The target is an AMIN-like domain-containing protein from Kribbella.

Target sequence: MSTATLATVRAGRHACFDRIVFDVTSTPTAYSARYVPDVYRAGAGHLVPLRGGAKLELMLGVRAFDDAGHWAFQPPNQDELANVAGYRTLRQISYAGDTEGAAWVGIGLRARLPFRVFTLDGPGSGSRVVVDIAHRW

Starting antibody Fv, numbered sequentially along each chain: VH: EVQLVESGGGLVQPGGSLRLSCAASGFIILFFAIHWVRQAPGKGLEWLGEISLQFGDKDYADSVKGRFTISADTSKNTAYLQMNSLRAEDTAVYYCARIDDRRRGAGLAYWGQGTLVTVSS VL: DIQMTQSPSSLSASVGDRVTITCRASQDIKDFLAWYQQKPGKAPKLLIYSADELQSGVPSRFSGSGSGTDFTLTISSLQPEDFATYYCQQGYKVPWTFGQGTKVEIK

Folding the sequences together gives this model.
Amino acid sequence: MSTATLATVRAGRHACFDRIVFDVTSTPTAYSARYVPDVYRAGAGHLVPLRGGAKLELMLGVRAFDDAGHWAFQPPNQDELANVAGYRTLRQISYAGDTEGAAWVGIGLRARLPFRVFTLDGPGSGSRVVVDIAHRW
Amino acid sequence: EVQLVESGGGLVQPGGSLRLSCAASGFIILFFAIHWVRQAPGKGLEWLGEISLQFGDKDYADSVKGRFTISADTSKNTAYLQMNSLRAEDTAVYYCARIDDRRRGAGLAYWGQGTLVTVSS
Amino acid sequence: DIQMTQSPSSLSASVGDRVTITCRASQDIKDFLAWYQQKPGKAPKLLIYSADELQSGVPSRFSGSGSGTDFTLTISSLQPEDFATYYCQQGYKVPWTFGQGTKVEIK
Repeated sequence: MSTATLATVRAGRHACFDRIVFDVTSTPTAYSARYVPDVYRAGAGHLVPLRGGAKLELMLGVRAFDDAGHWAFQPPNQDELANVAGYRTLRQISYAGDTEGAAWVGIGLRARLPFRVFTLDGPGSGSRVVVDIAHRW
Repeated sequence: EVQLVESGGGLVQPGGSLRLSCAASGFIILFFAIHWVRQAPGKGLEWLGEISLQFGDKDYADSVKGRFTISADTSKNTAYLQMNSLRAEDTAVYYCARIDDRRRGAGLAYWGQGTLVTVSS
Repeated sequence: DIQMTQSPSSLSASVGDRVTITCRASQDIKDFLAWYQQKPGKAPKLLIYSADELQSGVPSRFSGSGSGTDFTLTISSLQPEDFATYYCQQGYKVPWTFGQGTKVEIK
């Protein structure tokens, strides 16, 4: 069972890629990402609308809720986890729900471009899950 | 084992109110939408609404909107259907249900046994 | 709202028969279609989800096909326990809606 929780989501532009950073309170138990035709809300099955020509589904082995069922991760807008207006590749980052130890995120992209996912230690006892999506093939 | 158990059905007069419970076990209702479906005697199935706690969604069929309210209590792992201004045509067996895991929209895999509500003078 | 229309409303068949039930949506629902079996006094039982995926524990004689607006449930060789009412249901848009049902009776 994961004890890591999702704290914040940030995005940044770089010369060759767009970057998303997921700040987590400790090391996530796992993570994965894949291109999908559509992203659906966990446990409910409804479509998560995403802008762009391609959609990346991200799973983080973290929680968005605490053990009492209260939100631990409180973004001001669940459908826009970071402002990506004007980005070359990123179009939207949306929360897609939690499934008992896994948080799901939908990422709308300009096109089906190469990506990488990795972790970094810090700050402090936390960690960061980083998603880079290339500007071109 | 995933289980859903409805309770609270009974006889009620037109204009009255009744609250149904859907007790869940084998899963945590925070993570799954709970649906309510009814079936009038000799009739087909009618979807009434859903609640998804993690998304803050409540949806209702037009036939019950404004009269019925779906809620849930995570501490009791129970969903509720509050029925107000009941009419004879609300007489039915009421079921609660949920989908299997993270599947796409259709496919209510788990159902309770149903609880009968009779609206009659 | 998306209307779901089943055909036929009822049918009579013998054990061993191949049975086909159709379901038509009033608009494109992609593959967001489920099929249920219901026997008197019992809750519905999910047979098929995502139009053509067999639910765990359901016999392989049941199959589903279709996408968009036209869908079919097939029972390849009807068994005595298959005499029941069958419902289709769309889960593409709220409100979720069921077909009116198809009663399968012994001939």

Every structure and binding outcome here comes from computational prediction rather than measurement.

If only variants that improve binding are worth keeping, does one with heavy-chain F32G, S52A and G105V qualify?

It doesn't; predicted binding falls far below that of the template, the best design so far, which here is the starting Fv. Heavy-chain Phe32 originally rests against target Gly43, Gly105 grazes target Gly45, and Ser52 has no steady contact. The variant cannot be placed reliably, so a lost ring or crowding by valine are only possible explanations.

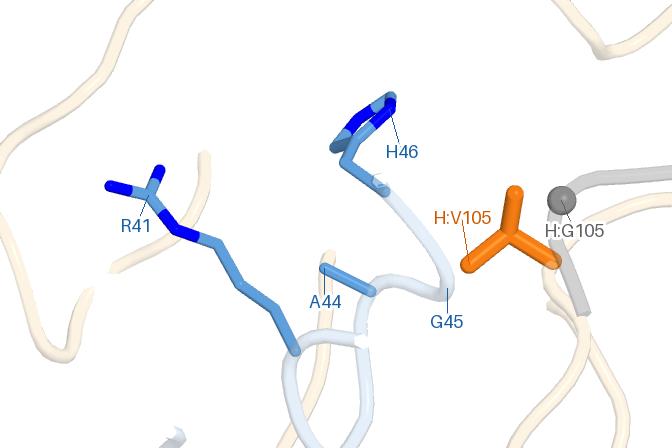
Heavy-chain G105V is laid onto the template's pose near target Arg41, Ala44, Gly45 and His46, with the old residue gray, the new one orange and the target blue. Only one of the repeated predictions is pictured each time, with dashes for its possible hydrogen bonds; the discussion ignores those that don't recur across predictions.

Which binds more strongly, the template or a variant with heavy-chain I99V and light-chain Y92F?

Neither; they look about equivalent in prediction, and the template stays. Heavy-chain Val99 meets target Gly43 and Ala44 as isoleucine does, suggesting that the extra carbon adds little. Light-chain residue 92 makes no steady target contact with either ring.

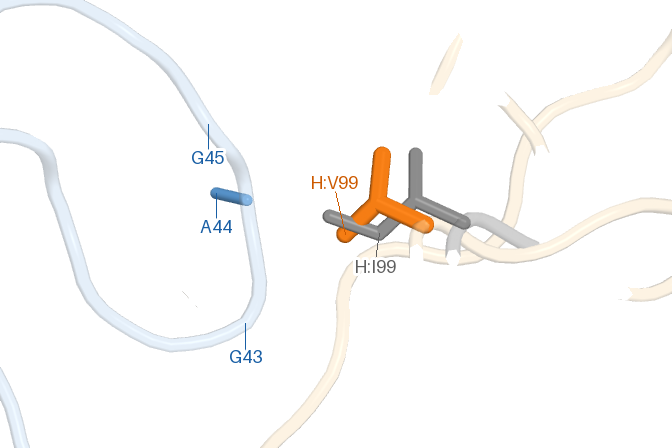
Heavy-chain I99V is shown beside target Gly43, Ala44 and Gly45.

Are heavy-chain F31W and R104Y tolerated without loss of affinity?

No, predicted affinity is lost. Heavy-chain Trp31 keeps phenylalanine's contacts with target Asp98 and Glu100 and adds Phe65 and Thr99. Where arginine only skims target Tyr40, heavy-chain Tyr104 lies against target Tyr40, Arg41 and Ala42 and hydrogen-bonds to target Glu57. However, heavy-chain Ile28 loses its packing against target Glu100, and light-chain Trp96 leaves target His46, so the bulky rings may disturb the fit elsewhere.

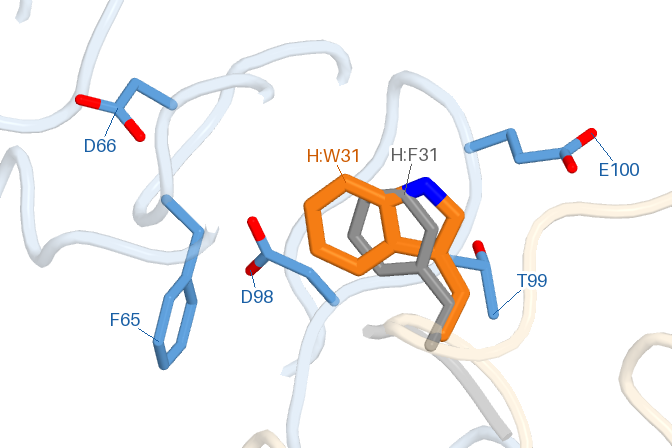
Heavy-chain F31W is shown with target Phe65, Asp98, Thr99 and Glu100.

Does a variant with heavy-chain L30F and I99Y retain, exceed or fall short of the template's binding?

It is predicted to exceed it, and becomes the template. Heavy-chain Phe30 keeps leucine's contact with target Gly69 and also reaches Phe65. Heavy-chain Tyr99 extends the packing on target Gly43 and Ala44 to Gly45. Glycines leave their backbone exposed, which plausibly suits a flat ring, although this trial cannot divide the credit between the mutations.

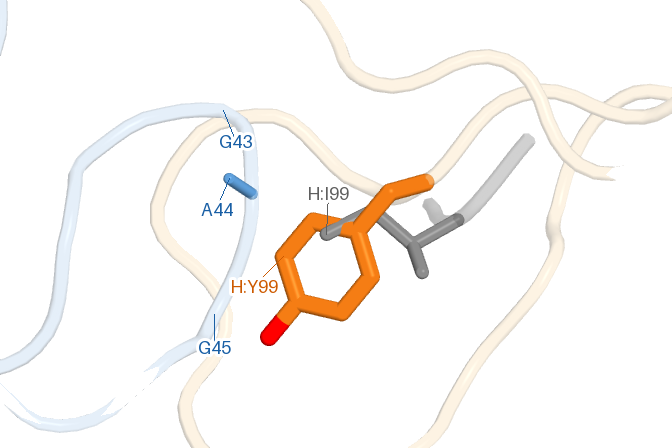
Heavy-chain I99Y is shown alongside target Gly43, Ala44 and Gly45.

Is the binder improved by heavy-chain I28S and Y99V with light-chain K30S?

It appears not; predicted binding worsens. Heavy-chain Ser28 keeps a backbone hydrogen bond to target Glu100 but gives up isoleucine's contact with target Asp67. Heavy-chain Val99 reaches only Gly43 of the target loop that tyrosine covers, and light-chain Ser30 cannot replace lysine's salt bridge to target Asp38. Any of these losses could contribute.

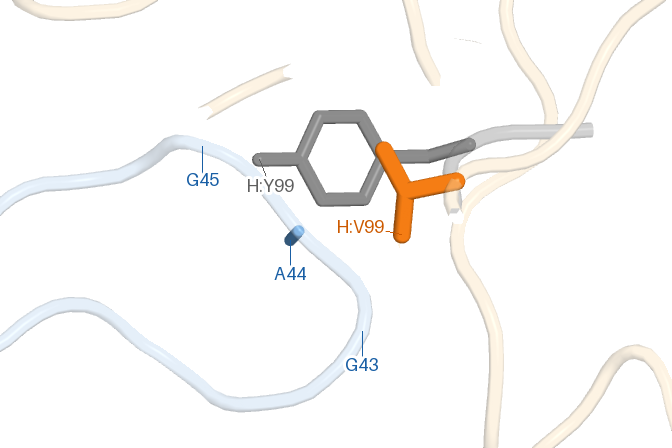
Heavy-chain Y99V is drawn with target Gly43, Ala44 and Gly45.

With a budget only for stronger binders, does heavy-chain F32L plus light-chain V94L make the cut?

It doesn't; computed binding goes down. Heavy-chain Phe32 lies against target Glu100 in this template, whereas leucine merely brushes target Gly43, and neighbouring heavy-chain Phe31 loses Glu100 too. Light-chain Leu94 makes fuller contact with target His46 than valine does, apparently without rescuing the variant.

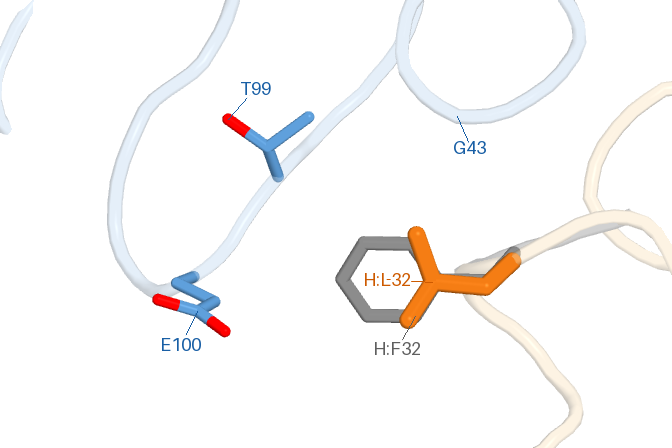
Heavy-chain F32L is shown near target Gly43, Thr99 and Glu100.

How does heavy-chain I28S with F32I rank against the template?

They are predicted to bind about equally, so the template stands. Heavy-chain residue 28 loses its contacts with target Asp67 and Glu100, and residue 32 trades Glu100 for glancing contacts with target Gly43 and Thr99. Elsewhere, heavy-chain Arg103 meets target Glu57, while heavy-chain Asp101 approaches the similarly charged target Glu100. These contacts do not clearly explain why the losses are tolerated.

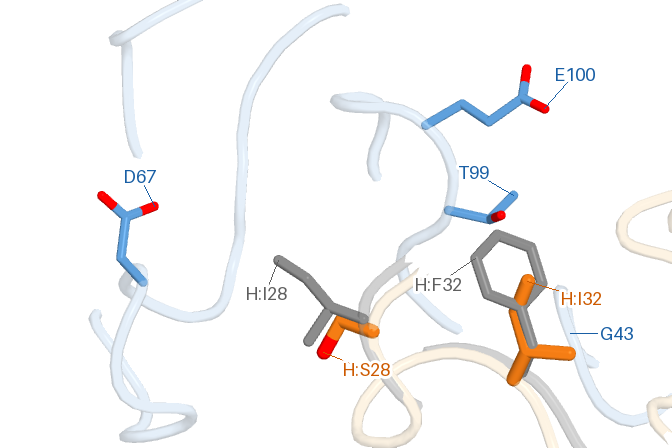
Heavy-chain F32I and I28S are shown with target Gly43, Asp67, Thr99 and Glu100.

Can the binder take heavy-chain A33T and R102F without losing affinity?

No, the predicted loss is large. Heavy-chain Thr33 keeps alanine's backbone-to-backbone hydrogen bond with target Gly43 and its packing against Ala44. Heavy-chain residue 102 has no steady target contact before or after. The contacts therefore leave this drop unexplained.

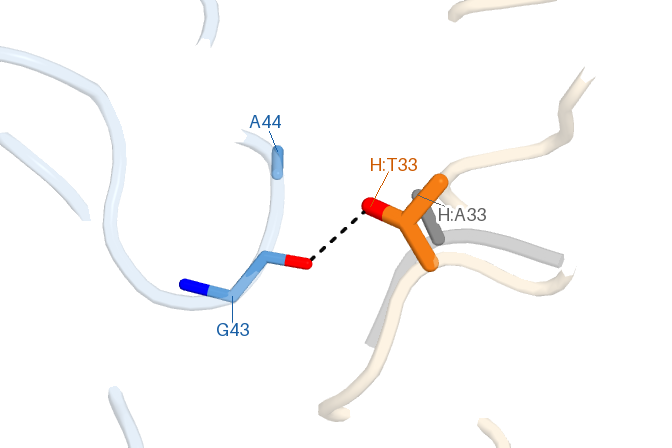
Heavy-chain A33T is shown beside target Gly43 and Ala44.

With heavy-chain F30L, S52G and F55V, does binding match, surpass or fall short of the template's?

It is predicted to fall far short. Heavy-chain Phe55 spans target Arg41, Ala44, Ala96 and Gly97; valine keeps only Arg41 of these and meets target Gln78 and Tyr95 instead. Heavy-chain Leu30 still touches target Phe65 and Gly69, while Gly52 loses serine's faint contact with target Ala44. Removing a ring from the target strand at Ala96 and Gly97 is a plausible cost, though the light-chain Lys30 salt bridge also disappears.

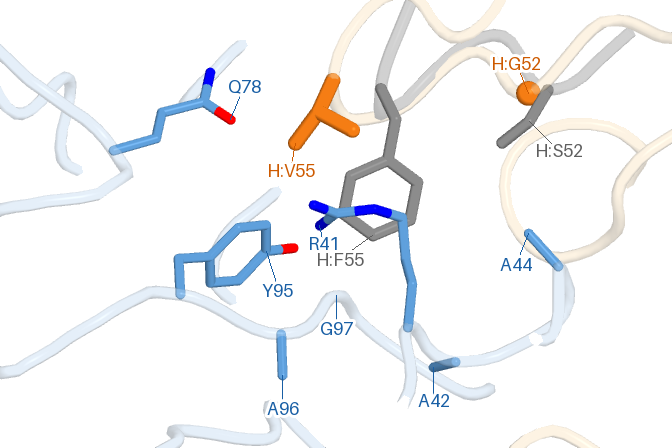
Heavy-chain F55V and S52G are shown with target Arg41, Ala44, Gln78, Tyr95, Ala96 and Gly97.

Do heavy-chain F31R, F55L and D57K make this a better binder?

It appears not; modelled binding worsens sharply, and no dependable complex emerges. In the template, heavy-chain Phe31 lies against target Phe65, Asp98 and Glu100, heavy-chain Phe55 covers the patch around target Ala96, and heavy-chain Asp57 forms a salt bridge with target Arg41. Lysine would turn that attraction into repulsion, which may compound the removal of both rings.

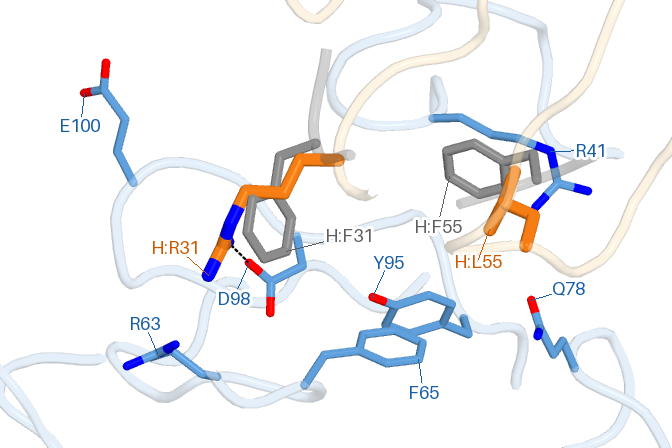
Heavy-chain F31R and F55L are shown among target Arg41, Arg63, Phe65, Tyr95, Asp98 and Glu100.

If a variant must improve binding to earn a place, does heavy-chain F30Q and D59G with light-chain V94T qualify?

It doesn't; predicted binding drops steeply. The template's heavy-chain Phe30 sits against target Phe65 and Gly69, while heavy-chain Asp59 and light-chain Val94 only graze target His46. Polar glutamine may suit the Phe65 patch poorly, and glycine may loosen the backbone, but the variant's placement is too uncertain to tell.

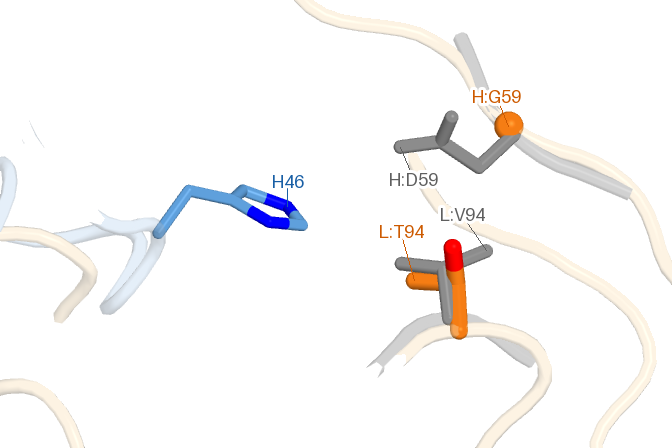
Light-chain V94T and heavy-chain D59G are laid onto the template's pose near target His46.

Which is the stronger binder, the template or its heavy-chain E50D and R104G variant?

The template, by a wide predicted margin. Its heavy-chain Glu50 both hydrogen-bonds to and rests against target His46, and heavy-chain Arg104 lies on target Tyr40. Aspartate keeps the charge but may be too short to reach the histidine, while glycine removes the side chain beside Tyr40. With no reliable pose for the variant, both explanations are tentative.

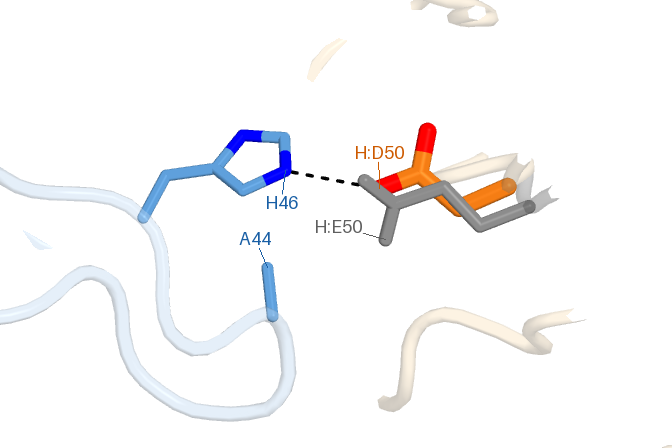
Heavy-chain E50D is shown near target Ala44 and His46.

Is heavy-chain R104G with light-chain K30N tolerated?

Yes, predicted affinity is about unchanged, and the template is kept. Heavy-chain Gly104 retains only a trace of arginine's contact with target Tyr40, and light-chain Asn30 loses the salt bridge to target Asp38. Both interactions seem dispensable, which points to heavy-chain E50D as the likelier cause of the previous trial's drop.

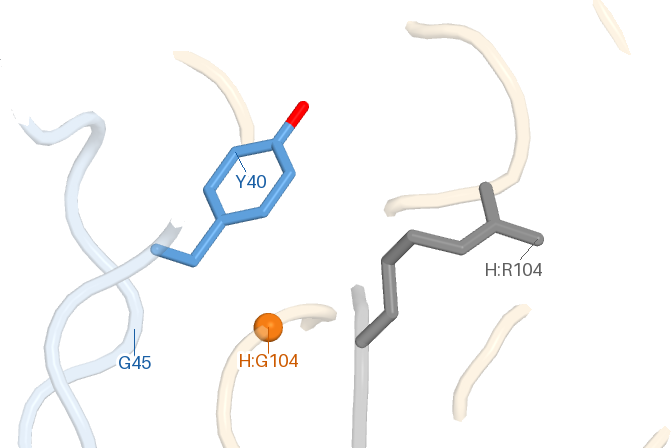
Heavy-chain R104G is shown with target Tyr40 and Gly45.

Does the heavy-chain F30W and F32L variant keep, exceed or fall below the template's binding?

It is predicted to fall below it. Heavy-chain Trp30 touches target Phe65 and Gly69 just as phenylalanine does, so the larger ring finds no new partner. Heavy-chain Leu32 again gives up target Glu100 and only skims Gly43. Both variants carrying F32L fare worse, but the one with F32I holds level, so leucine's shape may matter more than the missing ring.

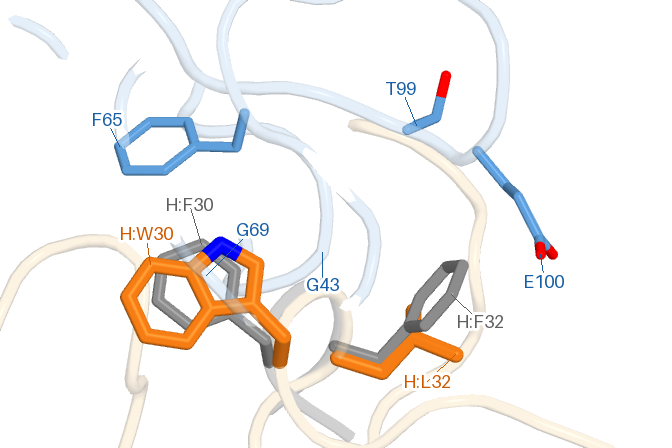
Heavy-chain F30W and F32L are shown with target Gly43, Phe65, Gly69, Thr99 and Glu100.

Is the binder improved by heavy-chain I29V and R104K with light-chain V94T?

It appears so; predicted binding strengthens, and this variant becomes the template. Locally little changes: heavy-chain residue 29 still has no steady target contact, heavy-chain Lys104 replaces arginine against target Tyr40, and light-chain Thr94 grazes target His46 as valine does.

Elsewhere, heavy-chain Gln54 gains a backbone hydrogen bond to target Gln78 and a hydrogen bond to target Tyr95, and heavy-chain framework Thr74 meets target Ala68. A subtle repositioning may be responsible, though no single mutation can be credited. Light-chain V94T now seems unlikely to explain the earlier steep drop on its own.

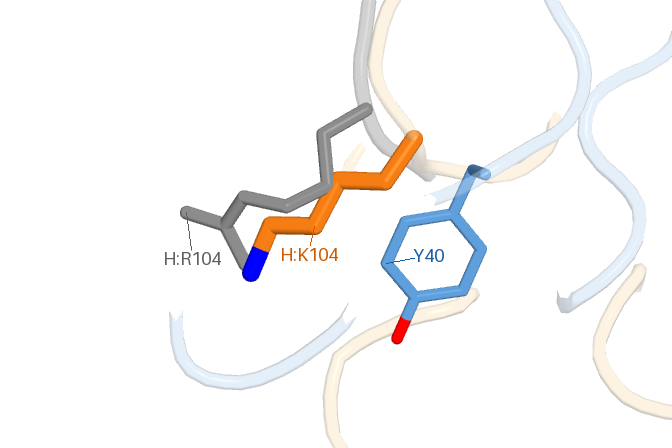
Heavy-chain R104K is shown beside target Tyr40.

When only a gain in binding justifies the cost, do heavy-chain Y99V and A106I qualify?

They don't; computed binding declines. Heavy-chain Val99 keeps target Gly43 and Ala44 but loses Gly45. Heavy-chain Ile106 only brushes that glycine, where alanine has no steady contact. The recently gained contacts with target Gln78 and Ala68 also vanish. Both variants that replace Tyr99 are predicted to be weaker, consistent with a useful role for its ring.

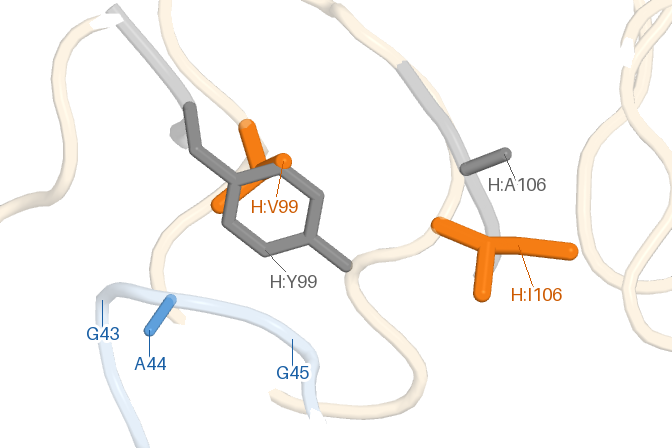
Heavy-chain Y99V and A106I are shown along target Gly43, Ala44 and Gly45.

Ranked against the template, where does heavy-chain F55M with R102S stand?

The template is predicted to bind far more strongly. Heavy-chain Met55 keeps phenylalanine's contacts with target Arg41 and Tyr95 but leaves Ala96 and Gly97, as valine does. Heavy-chain Ser102 loses arginine's faint contacts with target Arg41, Ala42 and Gly43, and heavy-chain Gln54 loses its bond to target Gln78. Uncovering the strand is a plausible cause, but both variants that replace Arg102 also fare far worse, so it may matter too.

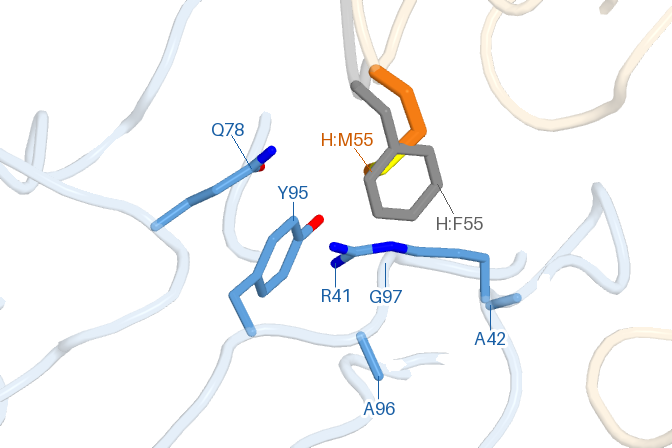
Heavy-chain F55M is shown with target Arg41, Gln78, Tyr95, Ala96 and Gly97.

Which design comes out best overall?

It is the one carrying heavy-chain I29V, L30F, I99Y and R104K with light-chain V94T. Its predicted binding is far better than the starting design's, and its interface is modelled with moderate confidence.

Final sequence: VH: EVQLVESGGGLVQPGGSLRLSCAASGFIVFFFAIHWVRQAPGKGLEWLGEISLQFGDKDYADSVKGRFTISADTSKNTAYLQMNSLRAEDTAVYYCARYDDRRKGAGLAYWGQGTLVTVSS VL: DIQMTQSPSSLSASVGDRVTITCRASQDIKDFLAWYQQKPGKAPKLLIYSADELQSGVPSRFSGSGSGTDFTLTISSLQPEDFATYYCQQGYKTPWTFGQGTKVEIK

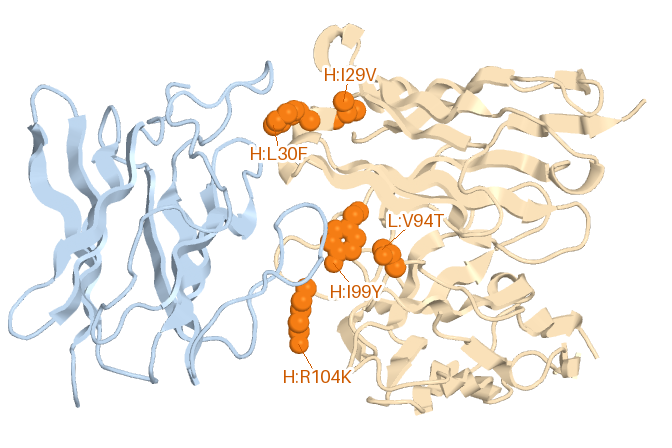
The whole final complex is shown with the target pale blue, the binder pale orange and the side chains that differ from the start as orange spheres.

What does this target want from a binder?

The predictions favor an interface carried mainly by the heavy chain, with flat rings over small target residues: Tyr99 on the target loop from Gly43 to Gly45, and Phe55 on target Ala96 and Gly97. They also favor phenylalanines at heavy-chain positions 30 to 32, around target Phe65, Gly69, Asp98 and Glu100. The polar contacts to preserve are heavy-chain Glu50 with target His46, heavy-chain Asp57 with target Arg41, heavy-chain Gln54 with target Gln78, Tyr95 and Asp98, and the backbone of heavy-chain Ala33 with target Gly43. Contacts with target Tyr40 through heavy-chain residue 104, and with target Asp38 through light-chain residue 30, look more negotiable.

In the heavy chain, the predictions argue against removing the rings at 30, 55 or 99, shortening Glu50, reversing the charge of Asp57 or replacing Arg102. They also disfavor variants with tryptophan or arginine at 31, leucine or glycine at 32, or threonine at 33. Because every trial combines mutations, each of these preferences remains an inference.